Interviewer: The target is a zinc finger CGNR domain-containing protein from Actinomycetes, with this sequence: MDFSPYGGVGARLAAELANATPERLDAVVDAHYPAHELTHAEVWQLARWAQRLREVFTGPDRVELVNALLAESACRPYISCHDGKPPHLHYAQETDDLVTRIRGFTAAGLAHVVCEDAGRLGACGRAGCAEVFVDTSRNGLRRFCTTRCANRVYVAAYRARSGE

The starting minibinder is: QDDNEILDNDSRLKIIVLAQFVLHQLSKLEEKDPKKDEAKAIKESKAALKKLIADIEALPEFTGKDYKEAKSKIEAIAASFPGINPAQLKDN

Co-folded model of the target and the binder:
């Protein structure tokens, strides 16, 4: 969502990568970059990056964590004004390798969210669910990765009160 | 000797990721409606990779020998399919 004030495509990709198990990361990356012939080495590097992305959603110290990601990615954002497109931000050179491009893009996306409202980076409130998300809701009060997870918690809480 | 070295969890995960990578390449080949003989080989190879992943996850210790044997099996499976580019499996 390039027009969302709360993270755009870069932050959403960061959440998707963080949610991918290392064993399935190749499928997630291939879906986003289908023209690129993905290598195992690239998938492994991104698996290590995804673990760090996940820490931003789940832990405290989000500013410090994202600053470390920005520094390591060597992100250099610039405005692209290519013919036929309105001006838009780029976070790595078009000639950079895929891993460099993803690292810069995701770090910058998370940086935008932290600067706007760091509370929008969330982890699912259901015990046993490891999903993380960017909260793009109007009120910023999303607590669960899906309505299904929310309903499971609310039904369990209702049953516990009723069995008291 | 490298064979007897007890490797860390990152090394175990790296070989599992390699197995999953080849499994994904086989799924892409399967989507192309291969001929009966190749389709059967793909299904058998996917099953072998899934078993290998489970076996690796179950090992109490992950040694250099385990790594080499698993890598050799994964590479042999990939090499049996012309549609999988062996350059995609190389480490840095």
């Amino acid at each position: 969502m390039d027009f969302s004030p709360y993270g755009g495509v870069g932050a959403r990709l960061a959440a998707e990568l963080a949610n991918a198990t290392p064993e399935r990361l190749d499928a997630v990356v291939d879906a986003h970059y289908p023209a690129h012939e993905l290598t195992h080495a690239e998938v492994w590097q991104l698996a290590r990056w995804a673990q760090r992305l996940r820490e931003v959603f789940t832990g405290p110290d989000r500013v410090e964590l994202v600053n470390a990601l920005l520094a390591e990615s060597a992100c250099r954002p610039y405005i692209s004004c290519h013919d036929g497109k309105p001006p838009h931000l780029h976070y790595a050179q078009e000639t950079d390798d895929l891993v460099t491009r993803i690292r810069g893009f995701t770090a910058a996306g998370l940086a935008h969210v932290v600067c706007e409202d760091a509370g929008r980076l969330g982890a699912c409130g259901r015990a046993g669910c490891a999903e993380v998300f960017v909260d793009t809701s109007r009120n910023g009060l999303r607590r669960f990765c899906t309505t299904r997870c929310a309903n499971r918690v609310y039904v369990a809480a209702y049953r516990a009160r009723s069995g008291e | 000797q490298d064979d007897n070295e007890i490797l860390d969890n990152d090394s175990r995960l790296k070989i599992i990721v390699l197995a999953q990578f080849v499994l994904h390449q086989l799924s892409k080949l399967e989507e192309k409606d291969p001929k009966k003989d190749e389709a059967k080989a793909i299904k058998e190879s996917k099953a072998a990779l899934k078993k290998l992943i489970a076996d690796i996850e179950a090992l109490p210790e992950f040694t250099g020998k385990d790594y080499k044997e698993a890598k050799s099996k994964i590479e042999a499976i990939a090499a049996s399919f012309p549609g999988i580019n062996p350059a995609q499996l190389k480490d840095n």

Designer: Every structure and outcome here is a computed prediction, with no measurement behind it.

Interviewer: In the first round, K14Q/K50R would impair recognition of the target. True?

Designer: True, predicted recognition suffers. In the binder's first helix, Lys14 rests against the target's His40 and Trp44, while glutamine keeps only Trp44. Position 50, in the second helix, has no lasting contact either way. Losing His40 may be the cause, though the mutations aren't separated. The starting design remains our template, the best so far.

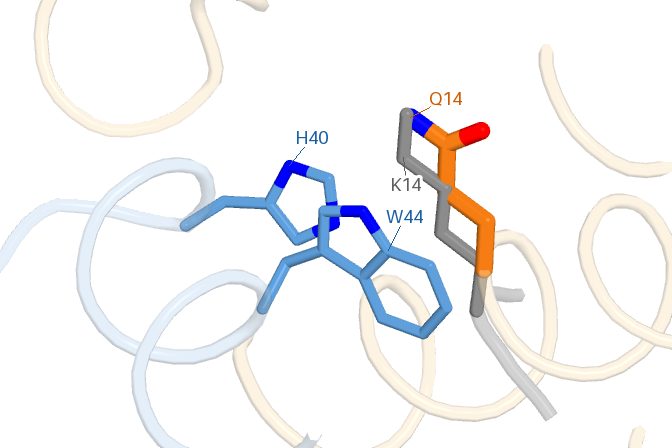
K14Q beside target His40 and Trp44, with the old side chain gray, the new one orange and target residues blue. These views use one predicted model apiece and draw its polar contacts as dashes; the description keeps to bonds found in a majority of the models.

Interviewer: Is K28T/N92S an upgrade?

Designer: No, a large predicted downgrade, with no reliable placement on the target. The template's Lys28 forms a salt bridge with target Asp30, while its terminal Asn92 only grazes target Ala41 and Gln45. Short, neutral threonine cannot make that bridge, so it is the likelier culprit.

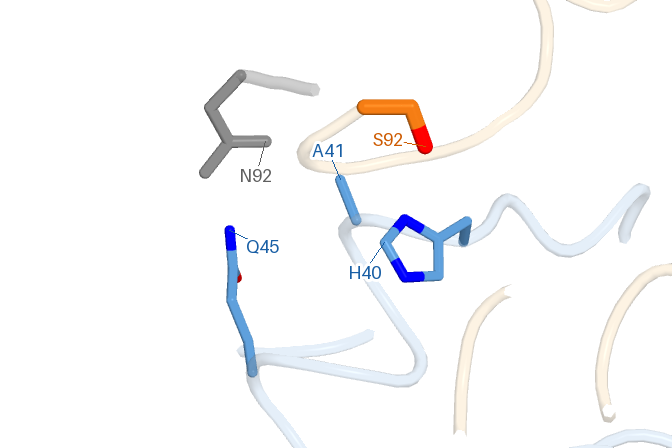
N92S, overlaid on the template's pose, near target His40, Ala41 and Gln45.

Interviewer: Could I16L/Q20L boost affinity?

Designer: No, predicted binding falls sharply, and the docking becomes uncertain. The binder's Ile16 and Gln20 both lie against target Glu23. Leucine at 20 removes an amide suited to that acidic neighbour, though the altered branching at 16 could also matter.

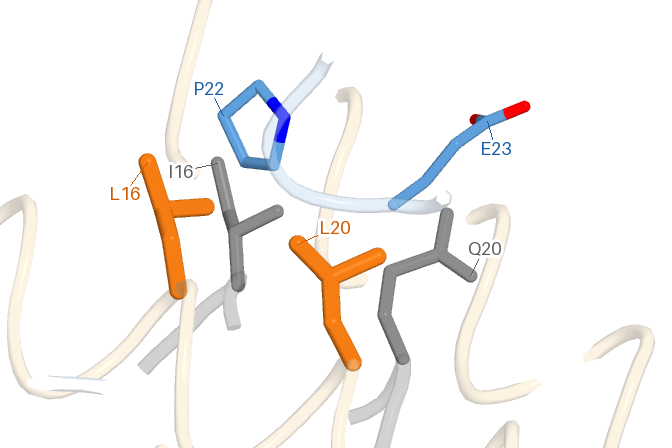
I16L and Q20L with target Pro22 and Glu23.

Interviewer: Is the D91L variant a stronger binder than the template?

Designer: No, it is predicted to be weaker. Asp91, in the binder's closing loop, only brushes target His40, whereas leucine settles against it. That added contact doesn't explain the decline; perhaps this spot prefers a polar group.

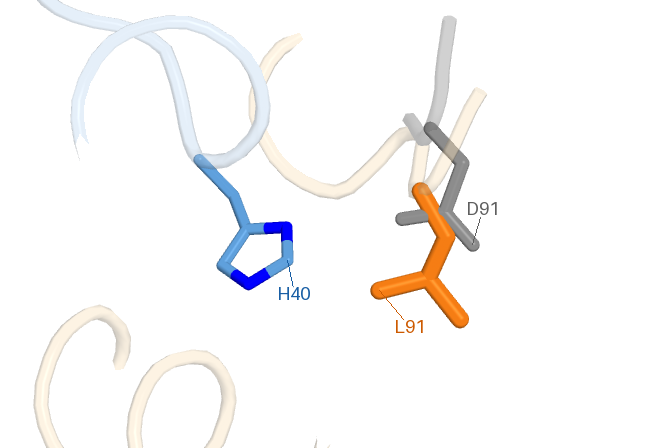
D91L beside target His40.

Interviewer: L13A would impair recognition. True?

Designer: True, and severely, according to the prediction. Leu13, in the binder's first helix, nestles against target Pro22 and Trp44. With alanine, no dependable binding arrangement emerges, possibly because a methyl group is too short to cover the tryptophan ring.

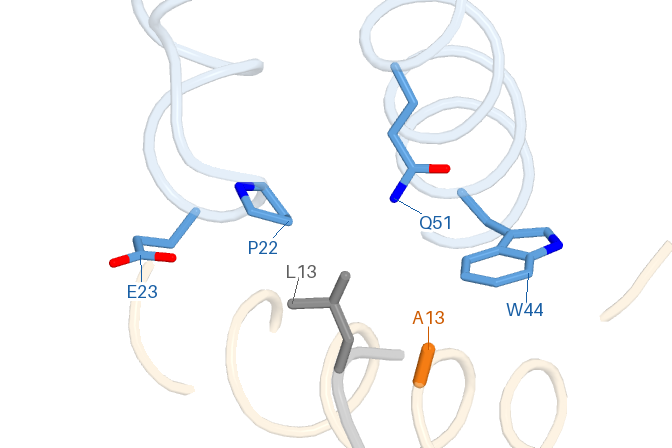
L13A with target Pro22, Glu23, Trp44 and Gln51.

Interviewer: Is H24Y/L89A an upgrade?

Designer: No, a steep computed downgrade that leaves the binder's position unresolved. Its His24 lies against target Asp26 and Ala27 and hydrogen-bonds to Asp30, while its Leu89 skims target His40. Tyrosine may be too bulky at 24, or alanine may loosen the loop.

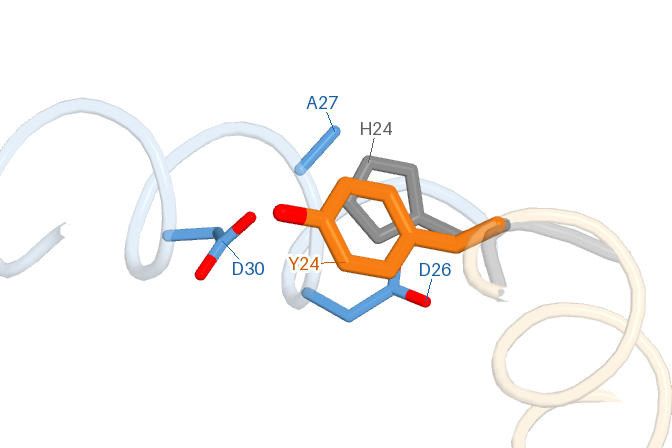
H24Y, overlaid on the template's pose, with target Asp26, Ala27 and Asp30.

Interviewer: Could L13E boost binding?

Designer: No, binding is expected to stay level, so the template stands. Glutamate loses target Pro22 but still reaches Trp44, suggesting that reach matters more here than a wholly hydrophobic side chain. There may be compensation too: binder Gln20 gains a hydrogen bond to the backbone of target Glu23, and binder Glu57 no longer sits near that residue's like charge.

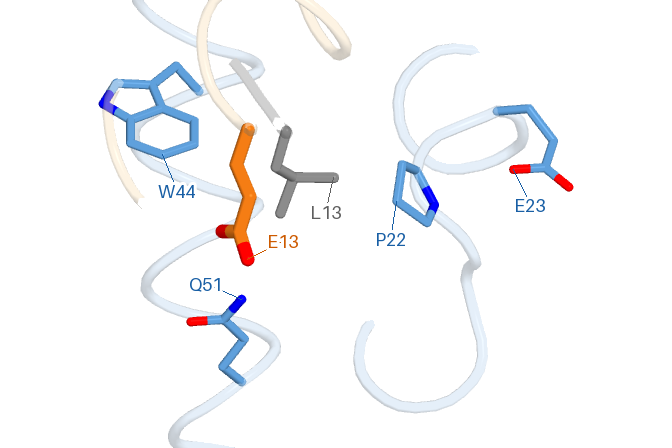
L13E with target Pro22, Glu23, Trp44 and Gln51.

Interviewer: Is the Q20D variant stronger than the template?

Designer: No, it is modelled as far weaker, without a trustworthy docking. Where the binder's neutral Gln20 meets target Glu23, aspartate shortens the side chain and brings a negative charge, which probably repels the glutamate.

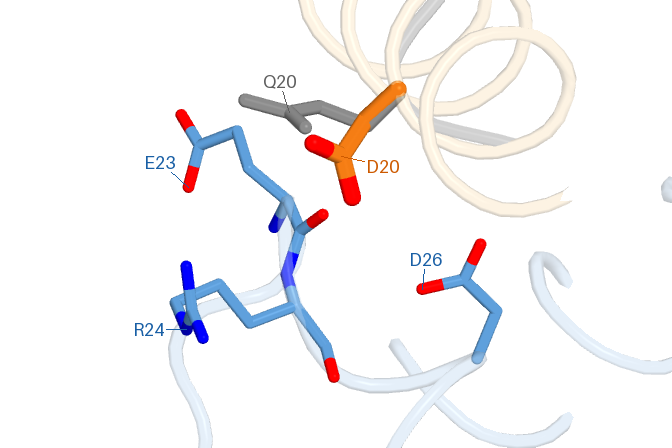
Q20D, overlaid on the template's pose, with target Glu23, Arg24 and Asp26.

Interviewer: H24G/Q88H would impair recognition. True?

Designer: Not true; predicted recognition improves greatly, and this becomes the template. Binder Gly24 gives up histidine's contacts with target Asp26, Ala27 and Asp30, and just grazes Glu23. In the binder's loop, His88 trades glutamine's contact with target Glu37 and hydrogen bond to the Leu38 backbone for packing against Thr39, keeping the backbone-to-backbone bond with His40.

Meanwhile, binder Lys28 switches its salt bridge from target Asp30 to Asp26, and binder Leu13 and Phe21 lose target Pro22 and Leu38, respectively. Removing bulk at 24 may let the helix settle differently, but the contacts don't readily explain so large a gain, and neither mutation can take sole credit.

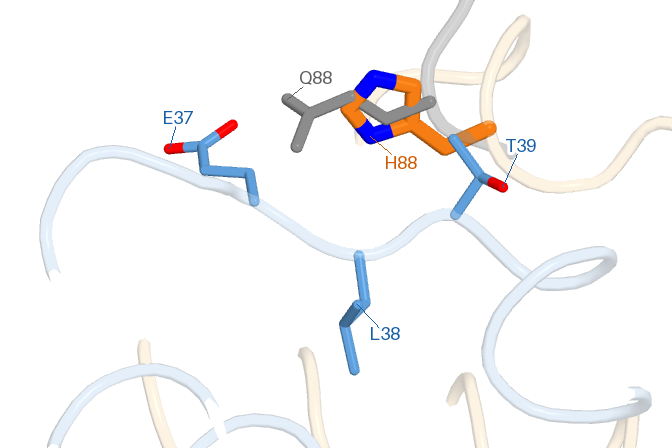
Q88H with target Glu37, Leu38 and Thr39.

Interviewer: Is V17M/L18T an upgrade?

Designer: No, a major predicted downgrade, with no convincing complex. The template's Val17 fits against target Pro22, Val43 and Trp44, and its Leu18 against target His40. Methionine may crowd that hydrophobic patch, while the smaller, polar threonine may cover the histidine poorly.

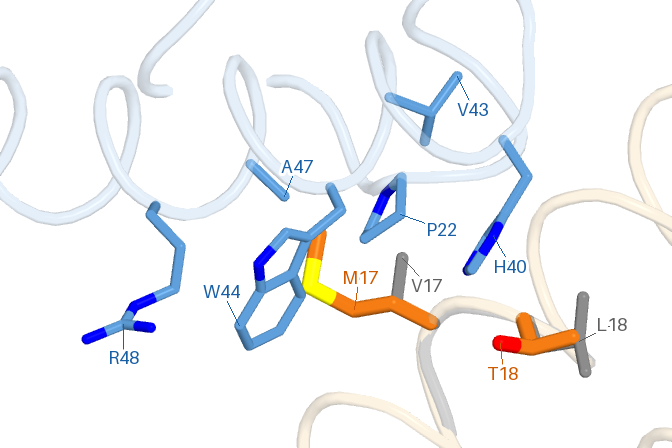
V17M and L18T, overlaid on the template's pose, with target Pro22, His40, Val43, Trp44, Ala47 and Arg48.

Interviewer: Could F21L boost affinity?

Designer: No, computed binding drops heavily, and the binder has no clear placement. Its Phe21 spans target Thr39, His40 and Val43. Leucine is hydrophobic too, so the size and flat shape of the ring seem to be what matter.

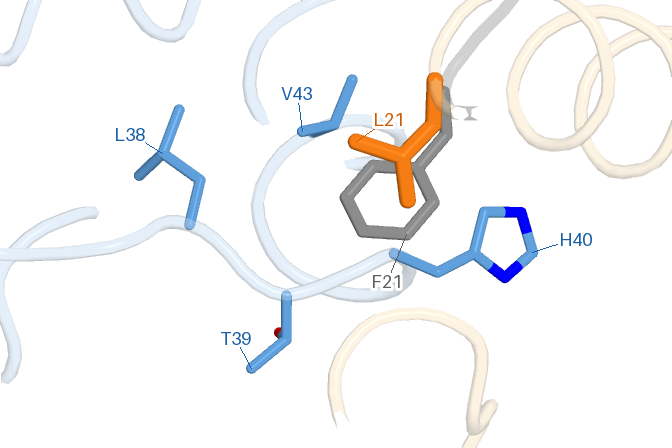
F21L with target Leu38, Thr39, His40 and Val43.

Interviewer: Is the L23Y/N92I variant stronger than the template?

Designer: No, weaker in the prediction. Binder Leu23 and Asn92 hardly reach target Glu23 and Ala41, respectively, and tyrosine and isoleucine turn those glancing touches into fuller packing. The contacts don't account for the loss.

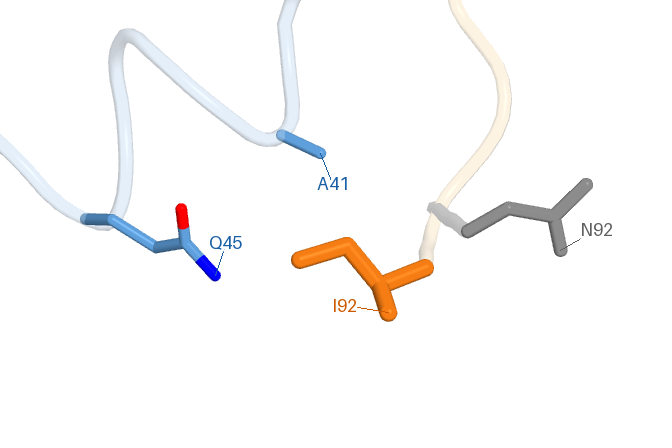
N92I with target Ala41 and Gln45.

Interviewer: Q20Y/H88Q would impair recognition. True?

Designer: True, modelled recognition declines. Binder Tyr20 lies against target Pro22 and Glu23, as glutamine does. The restored Gln88 loses target Thr39 and the backbone bond to His40, which it now only brushes. Binder Phe21 also loses target Val43, although binder Asp10 gains target Trp44 and binder Leu13 gains target Ala47 and Arg48. The interface may be shifting away from the loop, and either mutation could be responsible.

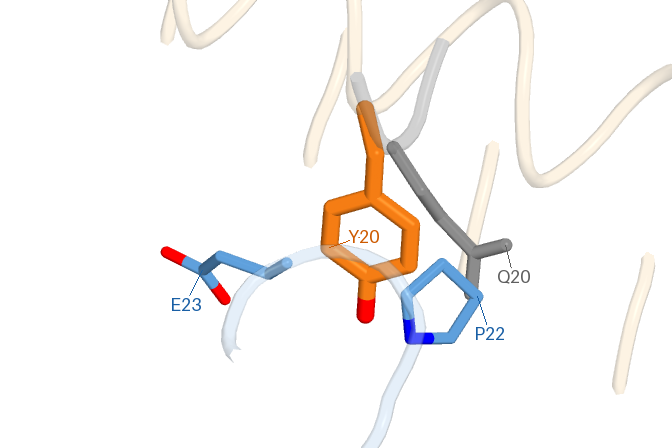
Q20Y with target Pro22 and Glu23.

Interviewer: Is Q25K an upgrade?

Designer: Yes, a predicted upgrade, and it joins the template. Gln25, in the binder's first helix, has no stable target contact. Lysine lies along target Asp26, forms a salt bridge with it and hydrogen-bonds to the Leu38 backbone. Binder Lys28 moves its bridge from target Asp26 back to Asp30, so the gain plausibly comes from giving each aspartate its own positive partner. In the loop, binder His88 adds packing against target Glu37, and binder Asp91 gains a hydrogen bond to target His40.

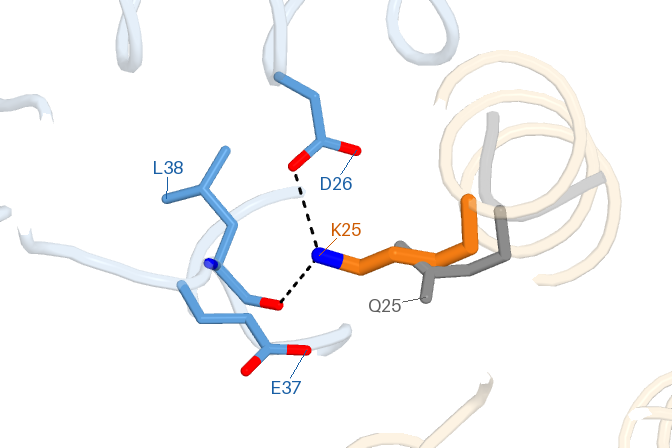
Q25K with target Asp26, Glu37 and Leu38.

Interviewer: Could V17I boost binding?

Designer: No, predicted binding stays level, and the template keeps valine. Isoleucine holds on to target Val43 and Trp44 but loses Pro22. A similarly branched side chain appears tolerated, with no benefit from the extra carbon.

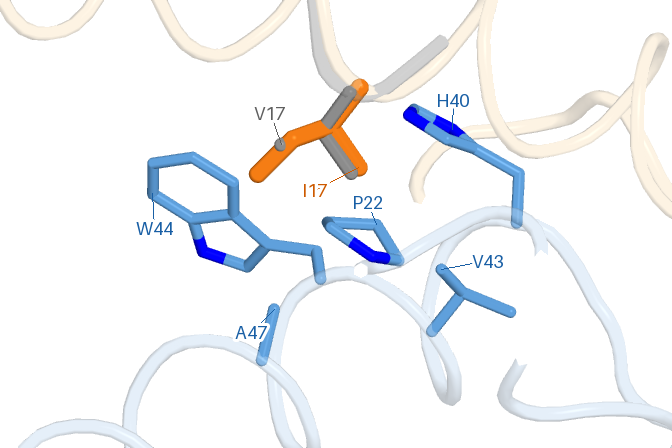
V17I with target Pro22, His40, Val43, Trp44 and Ala47.

Interviewer: Is the L13F/F21I variant stronger than the template?

Designer: No, it is predicted to be much weaker, with no settled docking. Binder Leu13 normally meets target Trp44, and binder Phe21 covers target Thr39, His40 and Val43. Given the F21L round, losing the ring at 21 could be enough, so phenylalanine at 13 can't be judged separately.

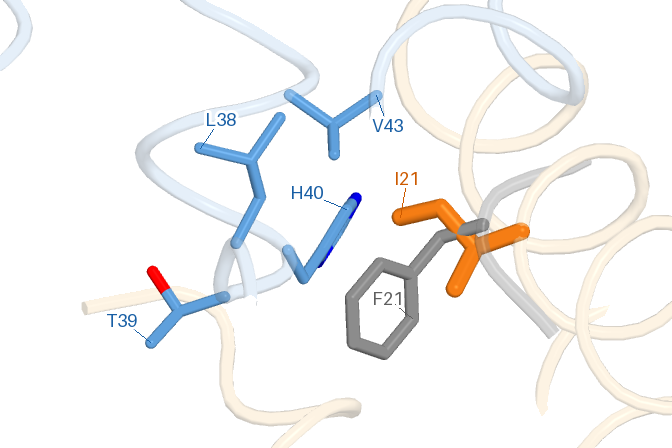
F21I with target Leu38, Thr39, His40 and Val43.

Interviewer: Q20F would impair recognition. True?

Designer: True, computed recognition worsens. Phenylalanine still touches target Pro22 and Glu23, but cannot make the hydrogen bond to Glu23 that glutamine makes in this template. Binder Val17 loses target Pro22, and binder Lys25 loses its packing and salt bridge with target Asp26, although binder Phe21 gains target Leu38. The ring probably both removes a polar match and disturbs its neighbours.

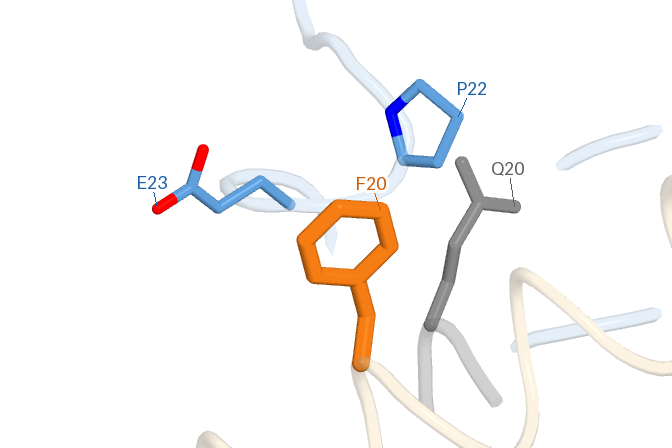
Q20F with target Pro22 and Glu23.

Interviewer: Which design is best overall?

Designer: The one carrying H24G/Q25K/Q88H, which has a confidently modelled interface and is predicted to be far better than the start: QDDNEILDNDSRLKIIVLAQFVLGKLSKLEEKDPKKDEAKAIKESKAALKKLIADIEALPEFTGKDYKEAKSKIEAIAASFPGINPAHLKDN

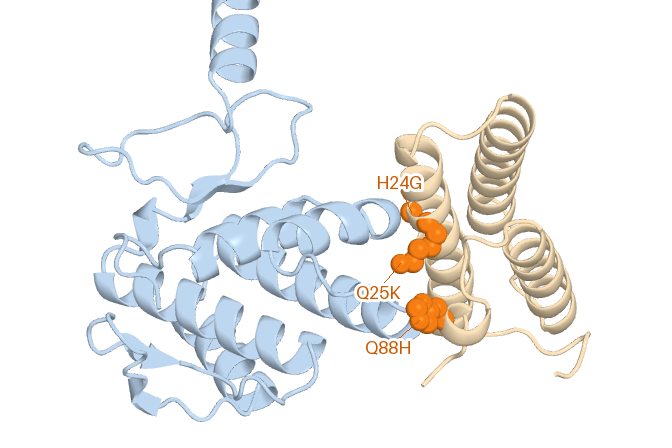
The whole final complex, with the target pale blue, the binder pale orange and the side chains that differ from the start as orange spheres.

Interviewer: What does this target want from a binder?

Designer: The predictions favor a helix with a closely fitted hydrophobic face. That means an aromatic ring at 21 against target Thr39, His40 and Val43, valine or isoleucine at 17 against target Val43 and Trp44, and enough length at 13 to reach that tryptophan. The binder's Lys14 and Leu18 complete this face, though neither is changed alone.

Around it, they favor complementary polar groups: glutamine at 20 for target Glu23, and lysines at 25 and 28 for target Asp26 and Asp30. Binder Asp10 also bridges to target Arg48. Glycine at 24 and histidine at 88 are favored as a pair, with the binder's loop holding target His40 through its His88 backbone and Asp91.

They disfavor trimming 13 to alanine, replacing the ring at 21 with an aliphatic group, and putting aspartate or phenylalanine at 20. Designs with added hydrophobic packing at the edge, at binder positions 91 or 92, also fare worse, so more contact alone does not promise better predicted binding.